# Minibinder design against a bacterial ArsR/SmtB family transcription factor

This site on a bacterial ArsR/SmtB family metalloregulator is a mostly helical surface where nonpolar side chains lie among charged and polar ones. The chemical problem is to cover the former without stranding the latter away from water or a bonding partner. All structures and binding effects here are computed, not measured.

Target sequence: MEDSTGIDAAAMVAHRGEASGLLKTLANEKRLVICCLLLGGDHTVAELNGALDLSQSALSQHLAVLREADVVRCHRVGQHVRYTLASGPALAVIRALHASFCSP

Starting binder, 85 residues: SSDSDSSTSSDERKKRLKRALKAGLLEYFAARMARSGGDPDSPEEREIFLALQEEDLEDVAQSFASDDDDDDDDDDDDDARRRRG

Predicted complex (target, then binder):
Amino acid sequence: MEDSTGIDAAAMVAHRGEASGLLKTLANEKRLVICCLLLGGDHTVAELNGALDLSQSALSQHLAVLREADVVRCHRVGQHVRYTLASGPALAVIRALHASFCSP
Amino acid sequence: SSDSDSSTSSDERKKRLKRALKAGLLEYFAARMARSGGDPDSPEEREIFLALQEEDLEDVAQSFASDDDDDDDDDDDDDARRRRG
Repeated sequence: MEDSTGIDAAAMVAHRGEASGLLKTLANEKRLVICCLLLGGDHTVAELNGALDLSQSALSQHLAVLREADVVRCHRVGQHVRYTLASGPALAVIRALHASFCSP
Repeated sequence: SSDSDSSTSSDERKKRLKRALKAGLLEYFAARMARSGGDPDSPEEREIFLALQEEDLEDVAQSFASDDDDDDDDDDDDDARRRRG
């Protein structure tokens, strides 16, 4: 079944799945705070851990969830791994949440 | 933890949050459609996209409006299967 309107139903379902996953990924206050901190710049794992007062295990799990959803990326700067927000459409959603929830 | 008064404030916070998320999701949609050759200005496609997200939008907004599910105990919940003690 071919769609000639310029929208593919399978593509719309895929966009829905990505957006749904993003929303669920951000529907956790600890992960949202991580994203809000990263809006201000990249951070090491130690800096995130200190700012969030989380166990290392909990932080590691939240970061893994964020990485799997392509919300964050990590890179090396010297001897440390630093996290940043992934560049892409998800930033619009994160900024909207930040303005409503994390901003003073 | 206080009383019933927070439910009205929670409704306003939830409403604001849903509005912000919808705005962010529309920007998300426009960027995706522009890259895949769709029409980012199609009001029908935008409404379909938002309708498909409505349940997730509600869940996200409800989660933050209630403000209940954020503790160190949540750590235990995520690790319950692999944690031995």

The binder meets the target through its first two helices. Each round makes substitutions in the parent, the best binder so far.

Round 1. The takeaway for L57E/R82L is that predicted binding deteriorates. In the parent, L57 on helix 2 rests against target L23, while R82 has no stable contact. The variant cannot be placed reliably. A carboxylate is a poor partner for leucine, so L57E is the likelier cause, and neither substitution is kept.

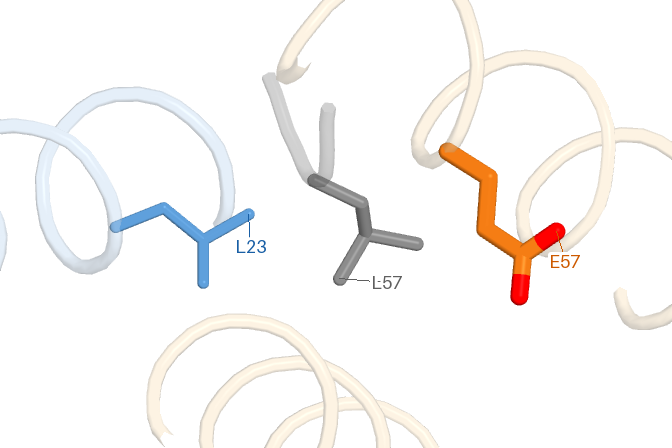
L57E beside target L23, with the variant overlaid on the parent's pose (old side chain gray, new one orange, target residues blue). Each close-up shows one of several predicted models, with close polar atoms joined by dashes; the text follows the consensus of the predictions, so the two can differ.

Round 2. The G24V/S63F variant is predicted to bind less strongly. Binder G24 on helix 1 only grazes target A92, V93 and A96, and S63 on helix 2 grazes target A27. Both replacements add bulk where the helices may have little room, but no dependable pose emerges to test that idea. The parent stays.

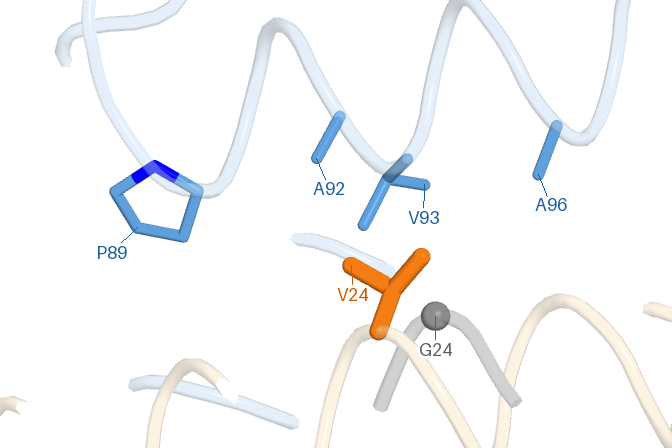
G24V with target P89, A92, V93 and A96.

Round 3. Against the parent, S2L/L17F wins on predicted binding. On helix 1, L17 touches only target L97, whereas F17 reaches target A27, L97 and F101. The larger ring plausibly fills this nonpolar patch better, although binder R13, A20 and D56 each lose a packing contact. Position 2 stays off the interface with either residue. Both substitutions carry forward.

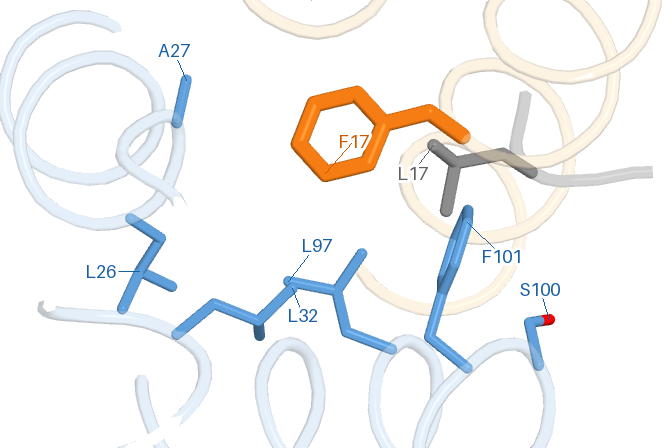
L17F among target L26, A27, L32, L97, S100 and F101.

Round 4. For L52E/V60M, the prediction is that binding deteriorates. On helix 2, E52 gains a salt bridge to target R16 but gives up leucine's backbone hydrogen bond to that residue and its packing on target M12. M60 keeps V60's contacts with target L23 and A27 and trades K24 for L26. Binder F17, Y28 and A31 each lose a contact, suggesting that the helices sit less well. Both substitutions are dropped.

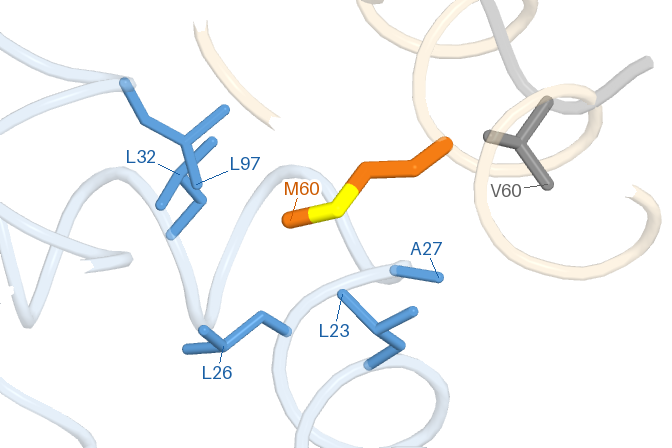
V60M near target L23, L26, A27, L32 and L97, with the parent overlaid on the new pose.

Round 5. The R13I/F17L/D75G variant is expected to bind less strongly and is set aside. It removes binder R13's salt bridge to target E29 and the ring that spans target A27, L97 and F101. Loop residue D75 has no regular partner. The model finds no convincing pose, and either helix 1 change could be responsible.

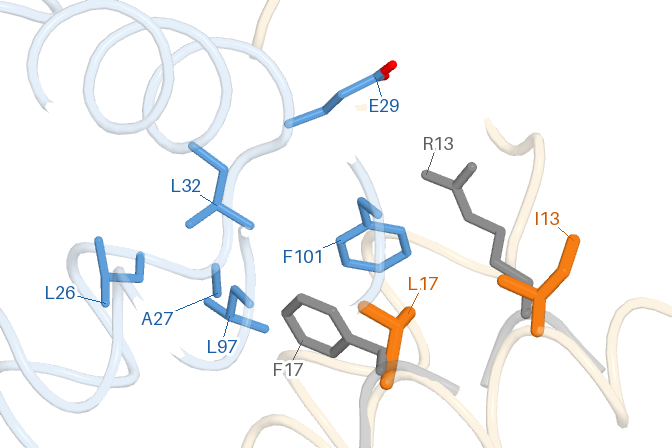
F17L and R13I with target L26, A27, E29, L32, L97 and F101.

Round 6. Against the parent, D56Y loses on computed binding. D56 on helix 2 forms a salt bridge with target R16 and a hydrogen bond with target S20. Tyrosine is neutral and much larger, and the variant's placement becomes uncertain. This lone substitution suggests that a compact acid suits the spot, and D56 stays.

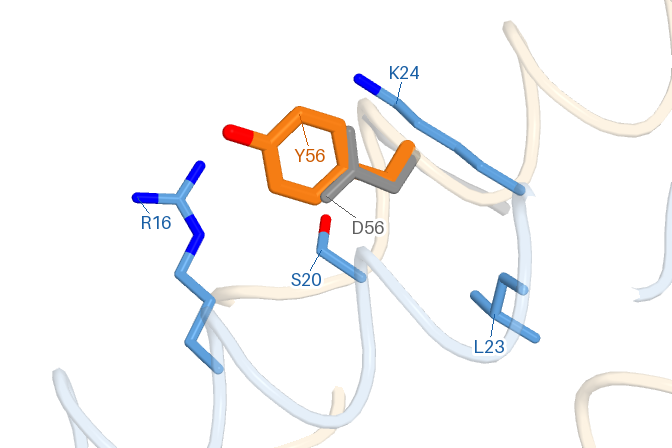
D56Y with target R16, S20, L23 and K24.

Round 7. The takeaway for M33R/E45L/L57G is that predicted binding deteriorates sharply. In the parent, M33 brushes target H15, E45 lies against target I7 and M12, and L57 meets target L23. Glycine removes that last side chain and tends to destabilize helices. With no reliable pose, the loss cannot be assigned to one change, and all are discarded.

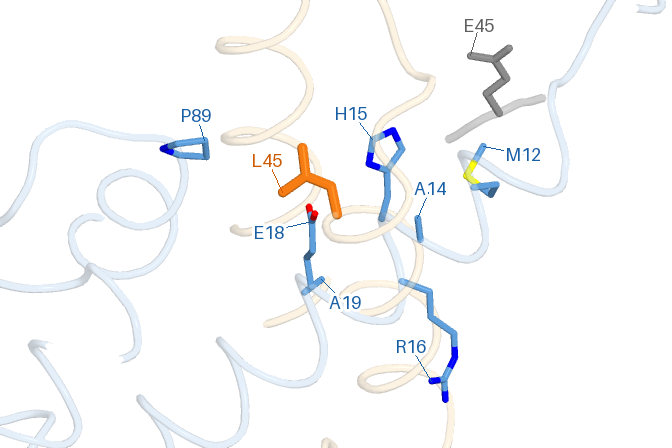
E45L near target M12, H15, R16, E18 and A19, with the variant overlaid on the parent's pose.

Round 8. The L25R/E27K/D76E variant is predicted to bind far less strongly. On helix 1, L25 covers target L23 and E27 skims target A92, while loop residue D76 has no lasting contact. The variant does not settle into a clear pose. Putting arginine against a leucine is a plausible cause, though the charge reversal at 27 may contribute. The parent stands.

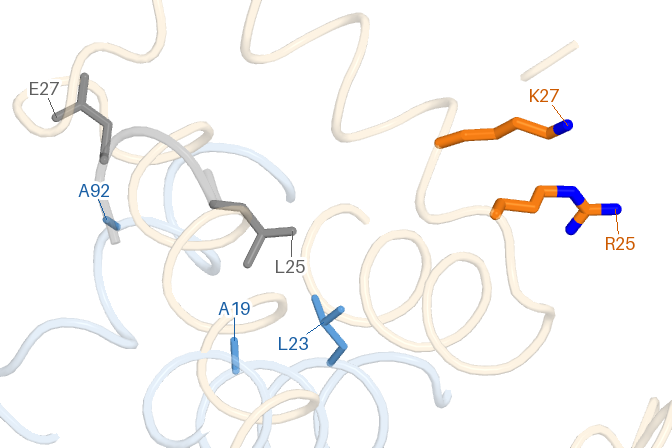
L25R and E27K near target A19, L23 and A92, with the variant overlaid on the parent's pose.

Round 9. Against the parent, S36E/D56L/R83N loses on modelled binding and is not kept. Binder S36 only brushes target H15, and R83 has no steady partner. Leucine at 56 can replace neither the salt bridge to target R16 nor the hydrogen bond to target S20. The pose is again uncertain, consistent with round 6.

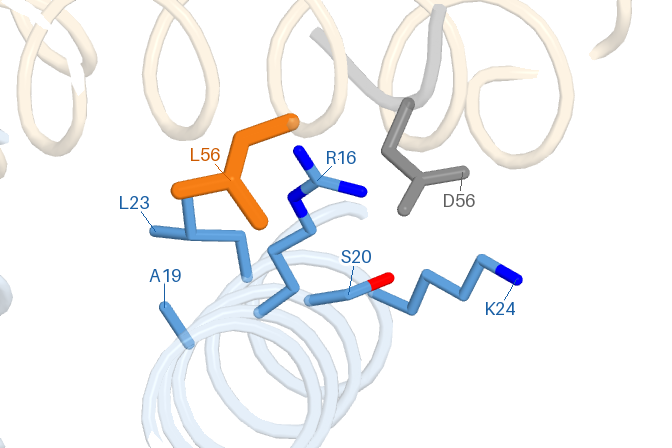
D56L with target R16, A19, S20, L23 and K24.

Round 10. For Y28K/D72N, the computed takeaway is that binding deteriorates greatly. Y28 on helix 1 nestles among target A19, L22, P89 and V93, whereas loop residue D72 just skims target H62. No trustworthy pose remains, presumably because a charged, flexible lysine cannot replace a ring in this nonpolar hollow. Both substitutions are dropped.

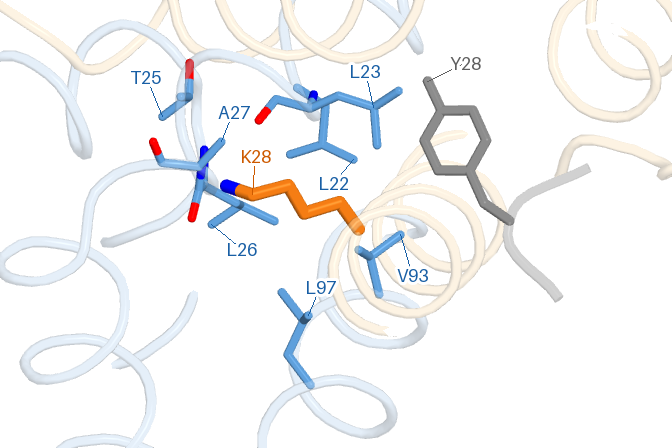
Y28K near target L22, L23, L26, V93 and L97, with the variant overlaid on the parent's pose.

Round 11. The V60A/D67Q variant is expected to bind more strongly. On helix 2, V60 touches target L23, K24 and A27, and A60 keeps only L23. D67 sits near the like-charged target E29, while neutral Q67 hydrogen-bonds to the backbone of target A27. Binder F64 also gains contact with target N28. Charge relief, a closer approach allowed by alanine, or both may explain the result. This becomes the parent.

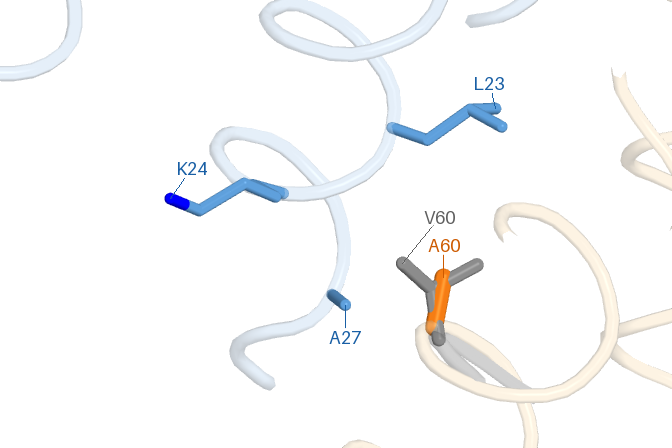
V60A with target L23, K24 and A27.

Round 12. Against the parent, L52M roughly ties on predicted binding. Methionine preserves leucine's packing and backbone hydrogen bond with target R16, and also reaches target M12 and V13. The extra contacts bring no clear benefit, perhaps because a more flexible chain costs more to immobilize. L52 stays.

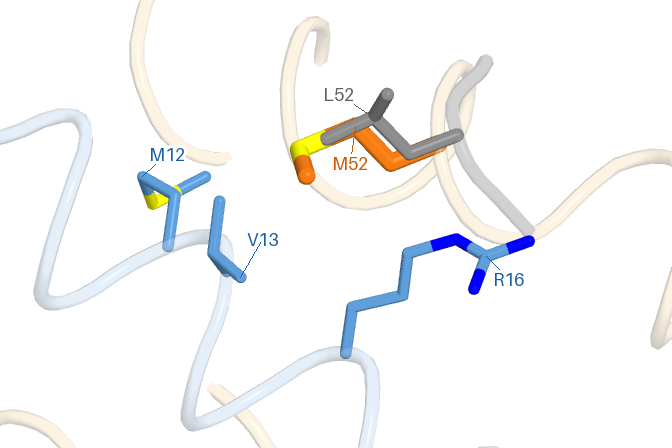
L52M with target M12, V13 and R16.

Round 13. The takeaway for F17S/Y28M is that predicted binding deteriorates severely. Binder F17 bridges target A27, L97 and F101. Y28 fills the hollow around target L22 and V93 and, in this parent, hydrogen-bonds to target E18. Without either ring the variant has no credible pose. Their separate shares of the loss are unknown, and both rings are retained.

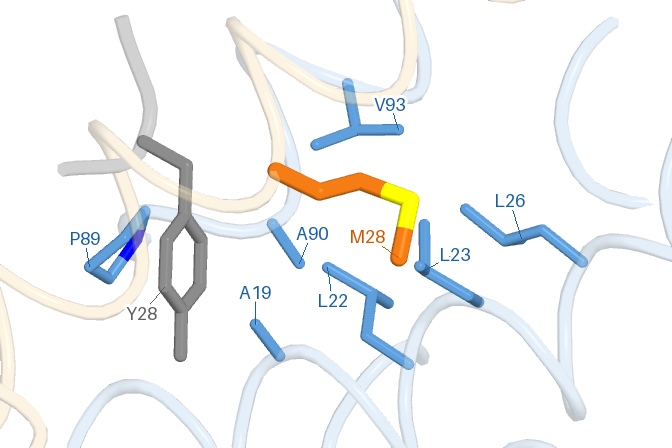
Y28M near target A19, L22, P89, A90 and V93, with the variant overlaid on the parent's pose.

Round 14. The Q53L variant is predicted to bind more strongly. Q53 on helix 2 rests on target R16 and hydrogen-bonds to its backbone. Leucine gives up that bond but lies across target R16, A19 and S20. Covering this stretch of helix with a nonpolar side chain appears to be worth more than the polar contact. L53 carries forward.

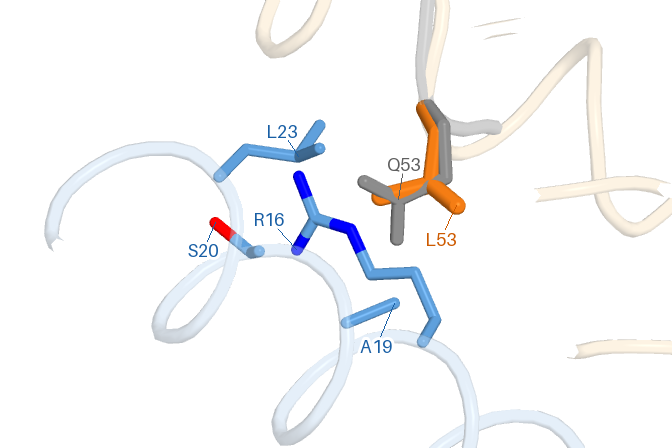
Q53L with target R16, A19, S20 and L23.

Round 15. Against the parent, D5L/A31V/D73V wins on computed binding. On helix 1, A31 has no persistent contact, while the larger V31 reaches the nonpolar ring of target P89. Positions 5 and 73 stay off the interface. The new contact is a reasonable explanation, but removing two negative charges could also matter. All three are kept.

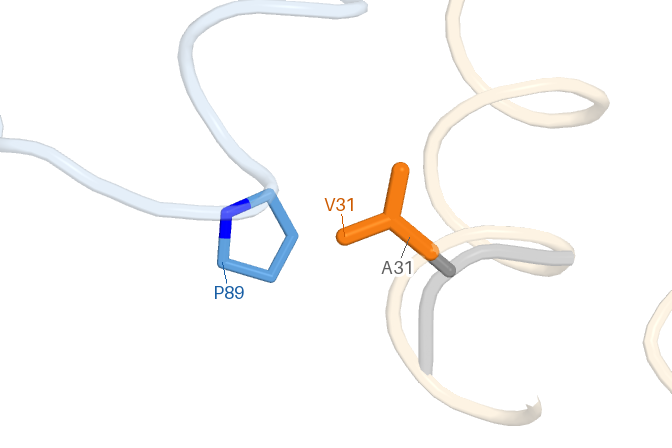
A31V beside target P89.

Round 16. For R32L/L50M/S63E, the prediction is that binding improves. Binder R32 has a salt bridge to target E18, a hydrogen bond to H15, and packing on H15 and P89. Its leucine replacement keeps only the H15 packing. E63 now rests on target A27, which serine merely grazed, and position 50 stays out of contact. Binder Q67 gains packing on target N28, while L52 loses its backbone hydrogen bond. These contacts do not readily explain the gain. The variant becomes the parent.

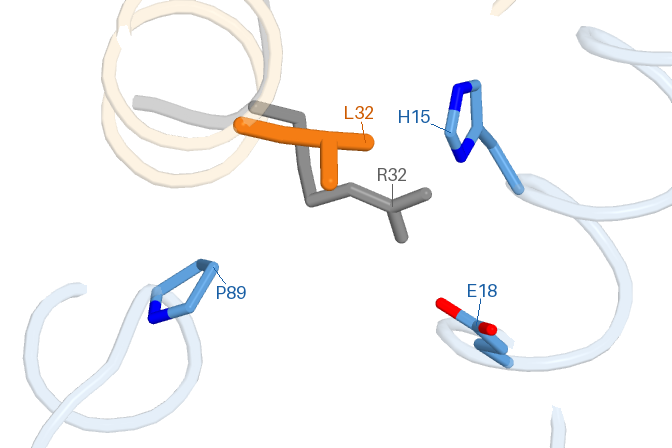
R32L with target H15, E18 and P89.

Round 17. The G24I/M33V/L53V variant is expected to bind far less strongly. I24 presses on target A92, V93 and A96, which glycine hardly reaches. V33 loses methionine's contact with target I7 and only brushes H15, and V53 keeps target R16 but loses A19 and S20. Binder R16, A20 and E27 also lose contacts, so isoleucine may be propping helix 1 away as the valines shed packing. None is kept.

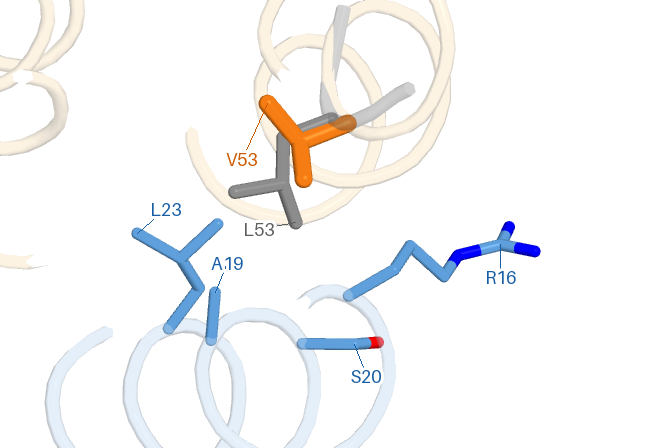
L53V with target R16, A19, S20 and L23.

The best design is the round 16 variant, carrying S2L/D5L/L17F/A31V/R32L/L50M/Q53L/V60A/S63E/D67Q/D73V. It is predicted to bind far better than the start, and its interface is modelled with confidence.

Final binder: SLDSLSSTSSDERKKRFKRALKAGLLEYFAVLMARSGGDPDSPEEREIFMALLEEDLEDAAQEFASQDDDDDVDDDDDDARRRRG

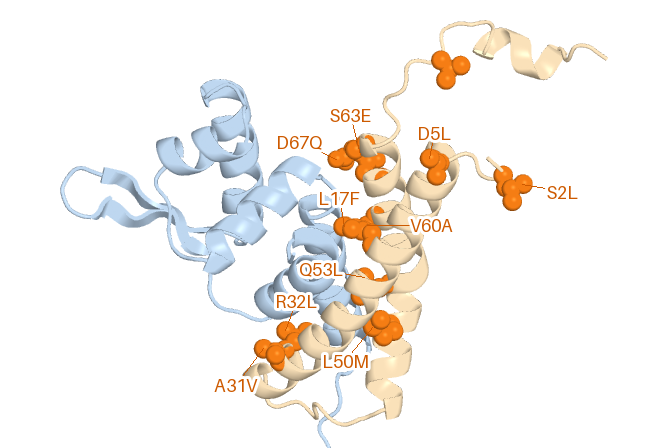
The final complex, with the target pale blue, the binder pale orange and side chains that differ from the start as orange spheres.

For this target, the predictions favor a nonpolar core built around aromatic rings. Binder F17 covers target A27, L97 and F101, and Y28 sits among target A19, L22, P89 and V93. Binder F49 and F64 also pack broadly, but neither was varied. Leucines at binder 21, 25 and 57 surround target L23, L53 lies across target R16, A19 and S20, and V31 meets target P89. Position 52 accepts leucine or methionine.

At the edges, the predictions favor a compact acid at binder 56 for target R16 and S20, and neutral Q67 for hydrogen bonds to target A27 through E29. They disfavor removing the rings at 17 and 28, placing charge at 25, 28 or 57, and adding bulk at 24 or 60. A new salt bridge or extra contact does not guarantee a predicted gain. Only D56Y, L52M and Q53L were tested alone, so the other preferences are inferred from combined substitutions.